# Designing a nanobody against a Paenibacillus Hpt domain-containing protein

Target, an Hpt domain-containing protein from an unclassified Paenibacillus: MSEQDHERMQRILSKTKELFLRDAHSRTDVLLTAIALWEQKEVRHQELVDRVYAFAHSLKGLAYTVGCYEVHHLSEQIDSYSIQHSGAWTELSVNELMAQVHELLAELEREWRKAGLVAEGTA

Starting nanobody, numbered sequentially: DVQLQESGGGLVQAGGSLRLSCAASGSISSLLFIGWWRQAPGKEREFVARIFGRDDKDLADSVKGRFTISIDSAENTLALQMNRLKPEDTAVYYCFAYRGRSYWGQGTQVTVSS

Here is the predicted structure of the unmutated complex.
């Protein structure tokens, strides 16, 4: 692989990672709305879980390729947990799922900050 | 923990303007997710506007061109400027932030009379 080919590949991967992170951000609107509604008792457990599954499933396929390994890991966990509990959701199992969702969102925040998509924090 | 407190709601005639503010207990500019939701009587709570990161703003289609969202770092507040208000904008407006969990303000009532 030539030096030019290596540099070209790095630019492609960097651009792909940026697009991945921006796409994940845009998808959080639906997820955060579902979380808010569920917390207010406006929707059932299954409606929240469907949104969580869709979100996690959308991330896991590309996260590893773009180097977001912890995002990939957490997305896989959520995807698997959702399948395991399909049709049997309780307040306990939904809360366990949500703990994993909170970890995924925290990891995405870390990635967004590294990519310069979020302010570092100000005094 | 993040504490949020809304202000600026009230009664206004259609076509008028209101400016909502949300004061936060922590550095508001360091929050990844902060925005406004609203809930009209008998309806589900719906997204209005948010700021993601430094300058990435998103607004619901129903308010684009009429509402503006901003952060005042000096006052540590999130603002929603609402122009050309319509009766269908009548709702309780909630400030929302996410950091490890969801945080909601108490809500402020906006009523737009025809």
């Amino acid at each position: 692989m030539s030096e030019q080919d290596h540099e070209r590949m790095q630019r492609i991967l960097s651009k792909t990672k940026e697009l991945f992170l921006r796409d994940a951000h845009s998808r959080t609107d639906v997820l955060l709305t579902a979380i808010a509604l569920w917390e207010q008792k406006e929707v059932r457990h299954q409606e929240l879980v469907d949104r969580v599954y869709a979100f996690a499933h959308s991330l896991k396929g590309l996260a590893y390729t773009v180097g977001c390994y912890e995002v990939h890991h957490l997305s896989e966990q959520i995807d698997s947990y959702s399948i395991q509990h399909s049709g049997a959701w309780t307040e306990l199992s939904v809360n366990e799922l949500m703990a994993q969702v909170h970890e995924l969102l925290a990891e995405l925040e870390r990635e967004w900050r590294k990519a310069g998509l979020v302010a570092e924090g100000t005094a | 923990d993040v504490q949020l407190q809304e202000s600026g709601g009230g009664l206004v005639q259609a076509g008028g303007s209101l400016r909502l503010s949300c004061a936060a207990s922590g550095s508001i500019s360091s929050l990844l997710f902060i925005g406004w939701w609203r809930q009209a009587p008998g309806k589900e709570r719906e997204f209005v506007a948010r700021i993601f990161g430094r300058d990435d703003k998103d607004l619901a289609d129903s308010v684009k061109g009429r509402f503006t969202i901003s952060i005042d770092s000096a006052e540590n507040t999130l603002a929603l400027q609402m122009n050309r208000l319509k009766p269908e904008d009548t709702a309780v407006y909630y400030c929302f932030a996410y950091r490890g969990r969801s945080y909601w303000g108490q809500g402020t009532q906006v009523t737009v009379s025809s």

All structures and binding changes here are computed predictions, not laboratory measurements.

## 1. G53V/Y98F

Binder G53 in CDR2 grazes target L117, V118 and A119, while Y98 in CDR3 lies against target L32, H102 and L105 and hydrogen-bonds to H102. What does G53V/Y98F do?

Prediction: Computed binding goes down, and the parent sequence stays. No reliable pose emerges. Losing the hydroxyl that can bond to H102 may be responsible, but the two mutations are not separated.

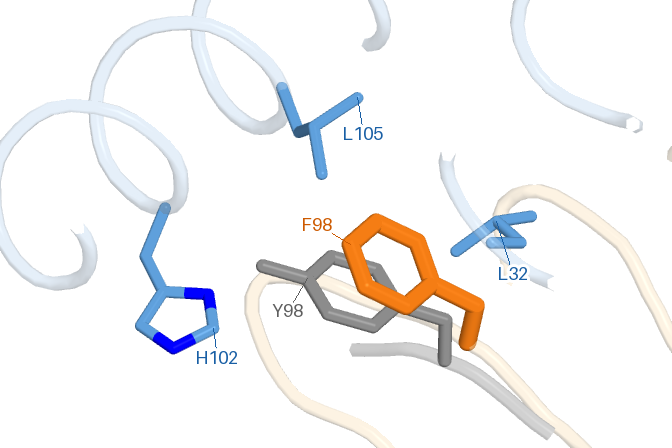
Y98F overlaid on the parent's pose, with the old side chain gray, the new one orange and target L32, H102 and L105 blue. In every panel, a dashed line is a polar contact in that particular model; only those that persist from model to model count as bonds in the text.

## 2. F52L/F96L

Binder F52 in CDR2 touches target H25, W112, L117 and V118, and F96 in CDR3 touches target L32. What if both become leucine?

Prediction: Computed binding is about level, so neither is kept. L52 retains only H25, L96 meets target A36, and the backbone of binder G100 bonds to target H102, perhaps offsetting the lost packing.

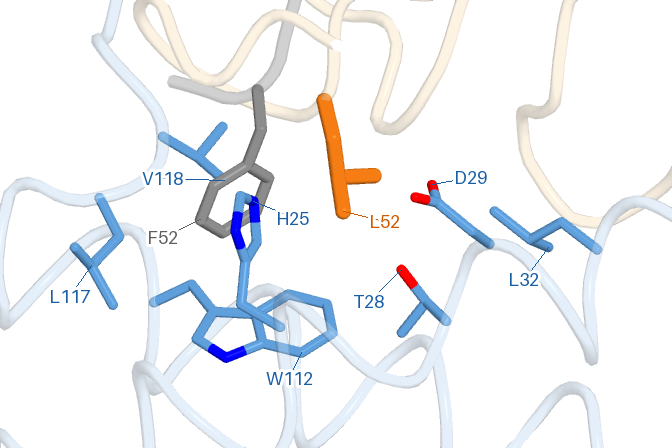
F52L beside target H25, W112, L117 and V118.

## 3. F33Y/R101G

Binder F33 in CDR1 rests against target H25, T28, L32 and W112, while R101 in CDR3 has no steady partner. How does F33Y/R101G fare?

Prediction: A predicted gain makes this the parent sequence. Y33 keeps only target L32, and G101 brushes target H102. Binder W37 gains target A36 and L37, while binder D56 loses its salt bridge to target R22. The new framework packing may help, though neither mutation can be credited alone.

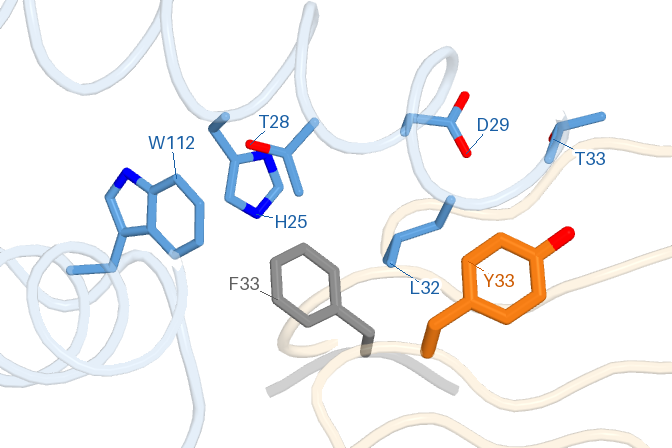
F33Y with target H25, T28, L32 and W112.

## 4. G101R/S102D

In CDR3, binder G101 lightly touches target H102, and S102 hydrogen-bonds to target E39. What follows from G101R/S102D?

Prediction: The predicted loss is large, and the variant, which has no dependable pose, is dropped. Since the starting design accommodates R101, repulsion between D102 and the acidic E39 is the likelier cause.

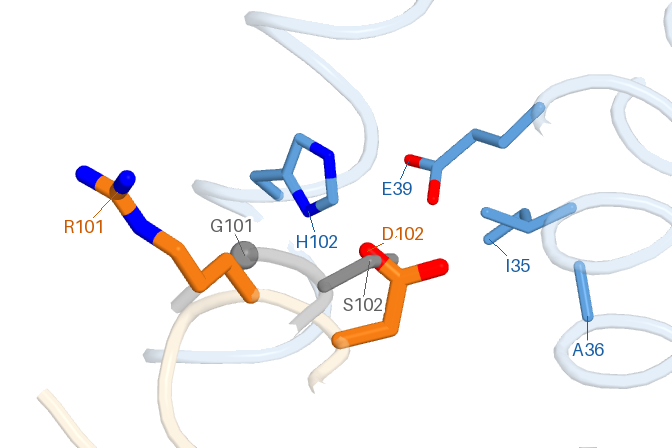
G101R/S102D near target I35, A36, E39 and H102.

## 5. R54G

Binder R54 in CDR2 leans on target A119. What happens when R54G removes its side chain?

Prediction: Computed binding hardly moves, and the parent sequence stands. G54 only skims A119, which suggests that the arginine's packing contributes little.

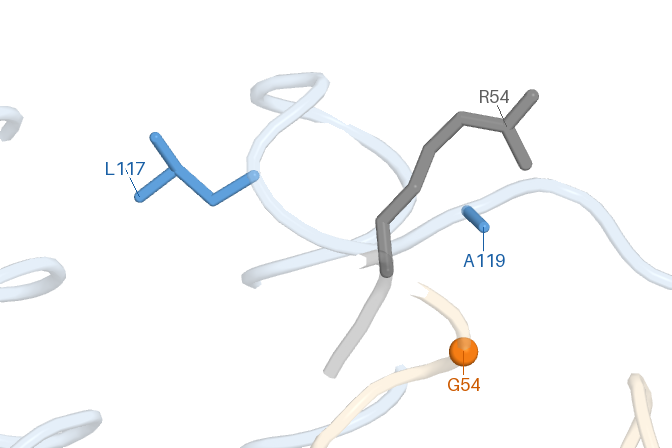
R54G next to target L117 and A119.

## 6. S30G/S102N

Binder S30 in CDR1 grazes target R113 and G121, and S102 bonds to target E39. What is the effect of S30G/S102N?

Prediction: Computed binding goes down, so both are discarded. The G30 backbone hydrogen-bonds to R113, and N102 both bonds to and presses against E39. These contacts do not explain the loss.

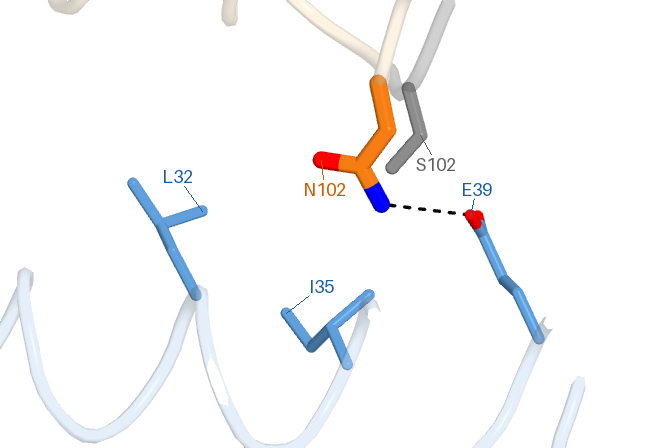
S102N with target L32, I35 and E39.

## 7. F52L/G53F

Binder F52 now contacts target H25, T28, D29 and L32, while G53 brushes target H25, L117 and V118. What if F52L/G53F moves the ring one position along?

Prediction: There is no clear predicted change, and the parent sequence remains. L52 keeps H25, and F53 reaches target H25, E109, W112 and V118. Binder L32 trades target E109 and W112 for L105, so the ring may simply replace existing packing.

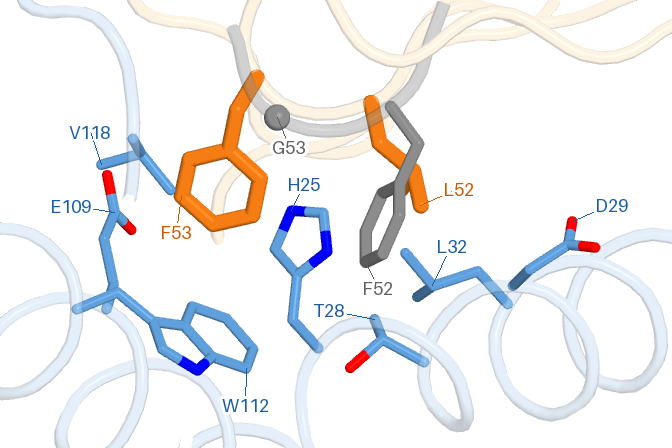
F52L/G53F among target H25, D29, E109, W112 and V118.

## 8. S30G/Y33W

In CDR1, binder S30 skims target R113 and G121, and Y33 sits against target L32. How does S30G/Y33W compare?

Prediction: It brings a predicted loss and is set aside. The G30 backbone bonds to R113, and W33 covers target H25, T28, L32 and W112. However, binder W37 loses target L37, and binder R45 loses its backbone bond to target E42. The bulky indole may disturb the framework's seating, although S30G is also present in the losing variant 6.

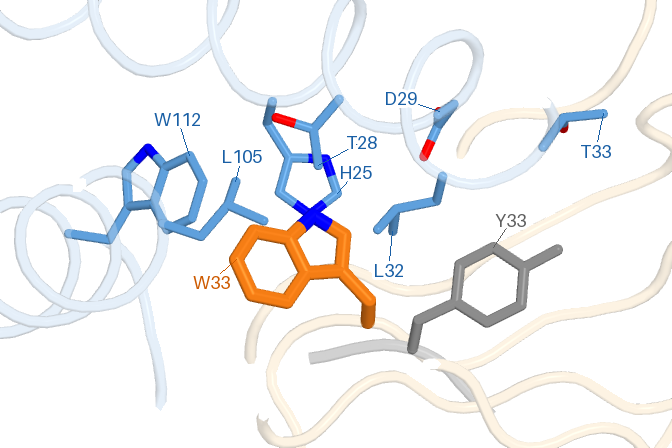
Y33W facing target H25, T28, L32 and W112.

## 9. F52L/R54G

Binder F52 lies across target H25, T28, D29 and L32, and R54 meets target A119. What comes of trimming both with F52L/R54G?

Prediction: Computed binding goes up, and both mutations enter the parent sequence. L52 touches only H25, and G54 has no steady partner, so the contacts offer no explanation. Because R54G alone changes little, L52 appears to help, at least alongside G54.

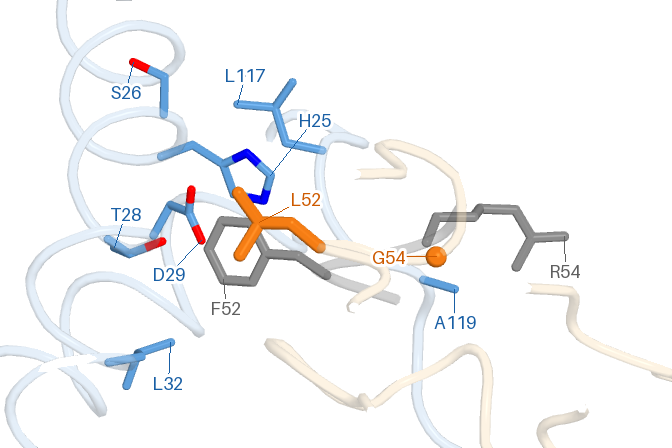
F52L/R54G with target H25, T28, D29, L32 and A119.

## 10. Y33F/L52F

Binder Y33 contacts target L32, and L52 contacts target H25. What if Y33F/L52F restores both original phenylalanines?

Prediction: Computed binding goes down sharply, with no trustworthy pose, and the parent sequence is retained. The tyrosine hydroxyl, the smaller leucine or both seem to matter here, since G54 and G101 do not suffice without them.

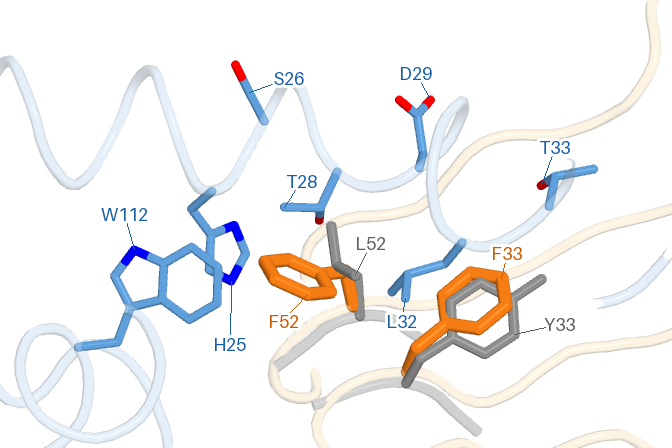
Y33F/L52F near target H25, T28, D29, L32 and W112.

## 11. L32N/Y98F

Binder L32 in CDR1 nestles against target L32, E109 and W112. Binder Y98 touches target L32 and L105 and bonds to H102. Where does L32N/Y98F lead?

Prediction: A large predicted loss rules it out, and no convincing complex forms. A polar amide probably suits this largely hydrophobic patch poorly, and phenylalanine cannot make the hydroxyl's bond. Either could be responsible.

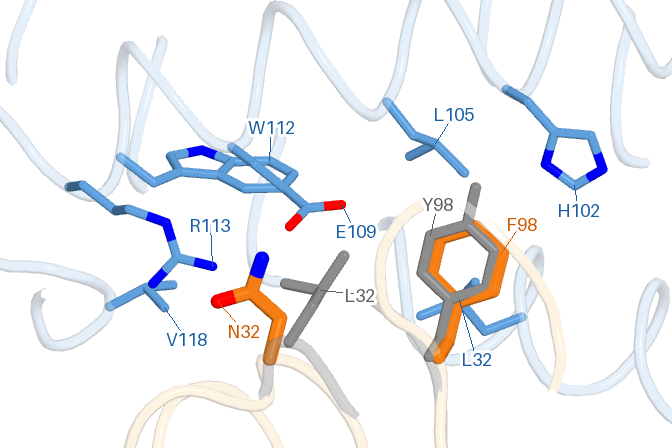
L32N/Y98F overlaid on the parent's pose, with target L32, H102, L105, E109 and W112.

## 12. S27G/Y98D

Binder S27 in CDR1 just reaches target T122, while Y98 sits among target L32, H102 and L105. What does S27G/Y98D change?

Prediction: Computed binding falls steeply, leaving no reliable pose, and the variant is rejected. Y98D is the stronger suspect, because it exchanges an aromatic ring for a short, charged group beside two leucines.

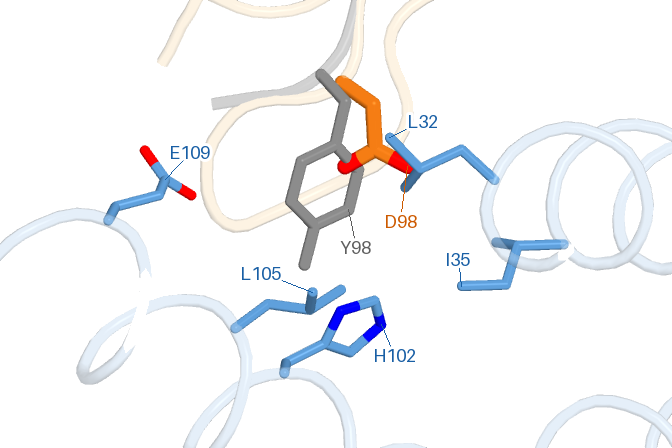
Y98D overlaid on the parent's pose, with target L32, H102 and L105.

## 13. G53W/R99Y

Binder G53 grazes target H25, L117 and V118, and R99 in CDR3 lies near the similarly charged target R113. How does G53W/R99Y turn out?

Prediction: The result is a large predicted loss, and neither mutation is kept. W53 contacts target H25, E109, W112 and V118, while Y99 finds no steady partner. The pose shifts, and binder L32 parts from target L32. Fitting the tryptophan may cost more than it adds, though R99Y could share the blame.

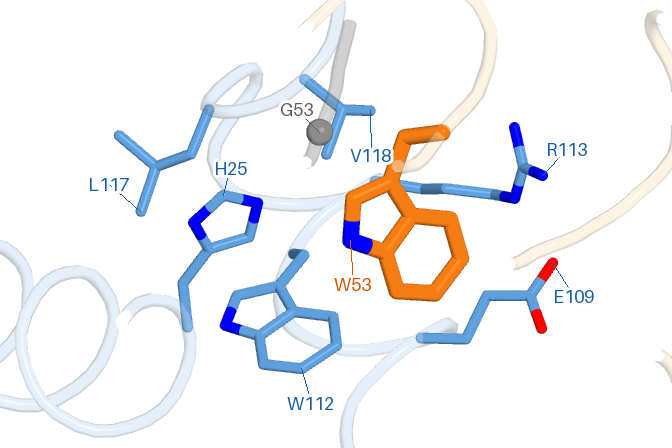
G53W amid target H25, E109, W112 and V118.

## 14. D58K

Binder D58 in CDR2 sits close to another acid, target D29. What does D58K do?

Prediction: Computed binding goes up, and K58 joins the parent sequence. The lysine forms a salt bridge with D29. As this is the only mutation, turning repulsion into attraction is the likely reason.

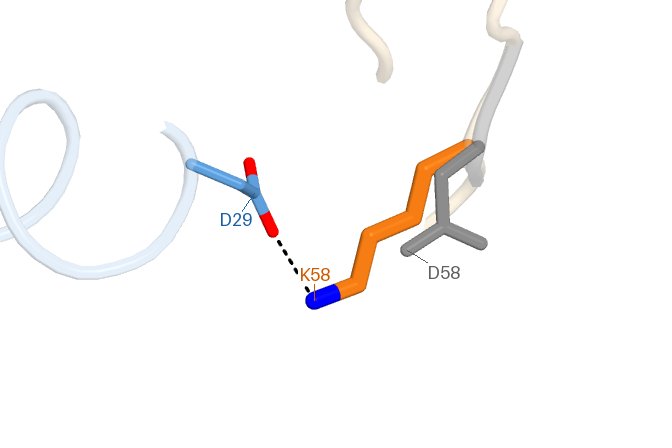
D58K opposite target D29.

## 15. S29L/S102A

Binder S29 in CDR1 brushes target A119, and S102 hydrogen-bonds to target E39. What if S29L/S102A makes both nonpolar?

Prediction: Computed binding holds roughly steady, and the parent sequence is unchanged. L29 skims target A119 and G121, and A102 rests on E39. Binder W104 loses its bond to E39, while binder G53 gains a backbone bond to A119. The hydrogen bonds to E39 appear replaceable.

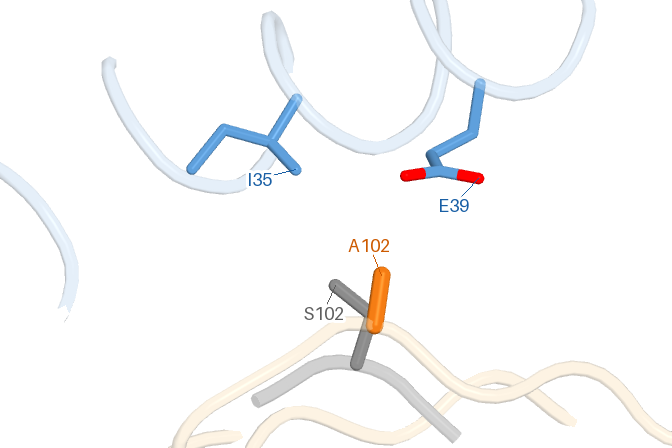
S102A beside target I35 and E39.

## 16. G53V/S102A

Binder G53 lightly touches target H25, L117 and V118, and S102 bonds to target E39. What is the outcome of G53V/S102A?

Prediction: The pair yields a predicted gain and is carried forward. In a shifted pose, V53 meets target W112 and R113 and bonds through its backbone to H25, while A102 rests on E39. Binder S29 replaces S30 in a backbone bond to R113, and binder G54 pairs with the backbone of target A119.

Comparison with variant 15 points toward valine, which may fill the space without crowding, but does not isolate it. It also casts more suspicion on Y98F in variant 1.

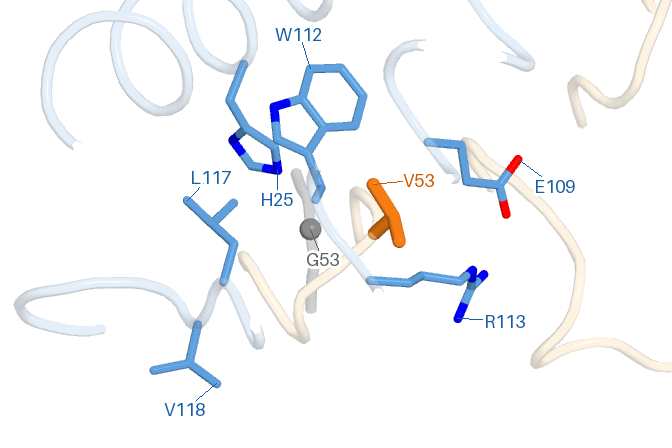
G53V with target H25, W112, R113, L117 and V118.

## 17. L32N/Y33L

Binder L32 contacts target L32, L105, E109 and W112, and binder Y33 also touches target L32. What happens with L32N/Y33L?

Prediction: Computed binding drops heavily, and the parent sequence stays. The variant has no dependable pose. Making one residue polar and removing its neighbour's ring plausibly undoes CDR1's hydrophobic packing, though their separate effects are unknown.

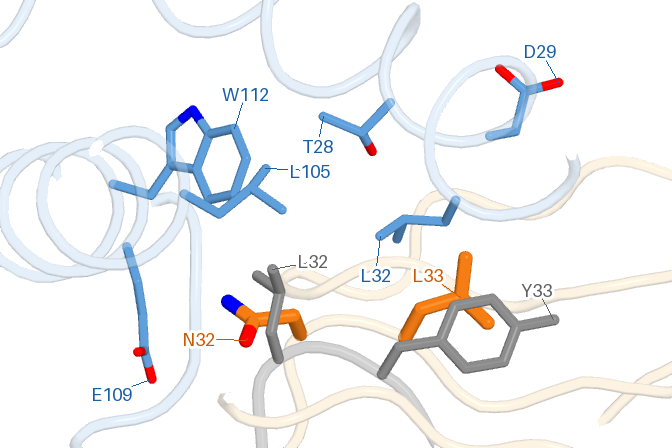
L32N/Y33L against target L32, L105, E109 and W112.

## 18. S29L/G54S

Binder S29 and G54 make backbone hydrogen bonds to target R113 and A119, respectively. How does S29L/G54S fare?

Prediction: The predicted loss is large, no credible pose remains, and the variant is discarded. S29L is tolerated in variant 15, so CDR2 may need glycine's flexibility at 54. Alternatively, the shifted pose may leave no room for L29.

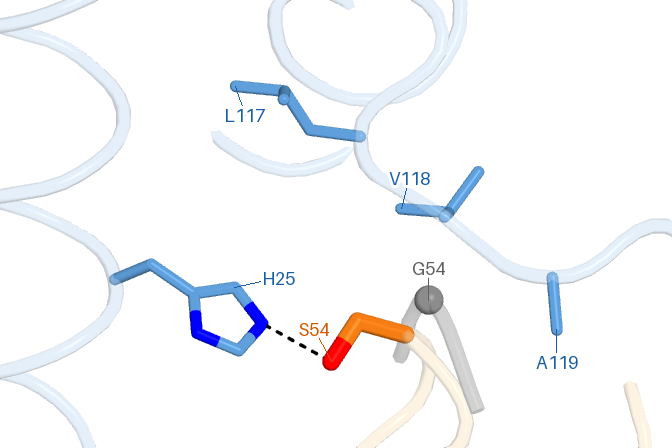
G54S near target H25, L117, V118 and A119.

## The resulting design

Variant 16 is the best overall, with a large predicted gain over the start. It carries F33Y/F52L/G53V/R54G/D58K/R101G/S102A.

Final sequence: DVQLQESGGGLVQAGGSLRLSCAASGSISSLLYIGWWRQAPGKEREFVARILVGDDKKLADSVKGRFTISIDSAENTLALQMNRLKPEDTAVYYCFAYRGGAYWGQGTQVTVSS

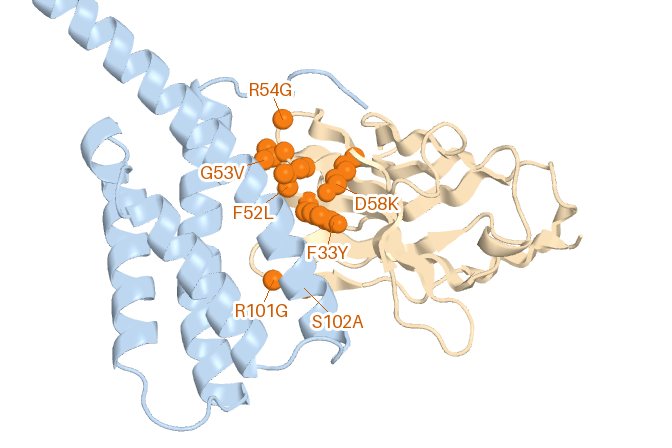
The final complex, with the target pale blue, the binder pale orange and side chains that differ from the start as orange spheres.

## What does this target want from a binder?

The predictions favor hydrophobic and aromatic cover over target L32, L105 and W112, supplied by binder L32, Y33 and Y98, with Y98 also bonding to target H102. Binder W37, F96 and W104 extend this packing around target A36.

In CDR2, they favor modest aliphatic side chains at 52 and 53, glycine at 54, and a positive charge at 58, which joins binder R50 in bridging to target D29. Small, uncharged alanine or serine suits position 102, opposite target E39.

They disfavor acids facing target D29 or E39, asparagine at binder position 32, tryptophan at 33 or 53, and replacing Y98. Apart from the charge at 58, these preferences rest on paired mutations and are less certain.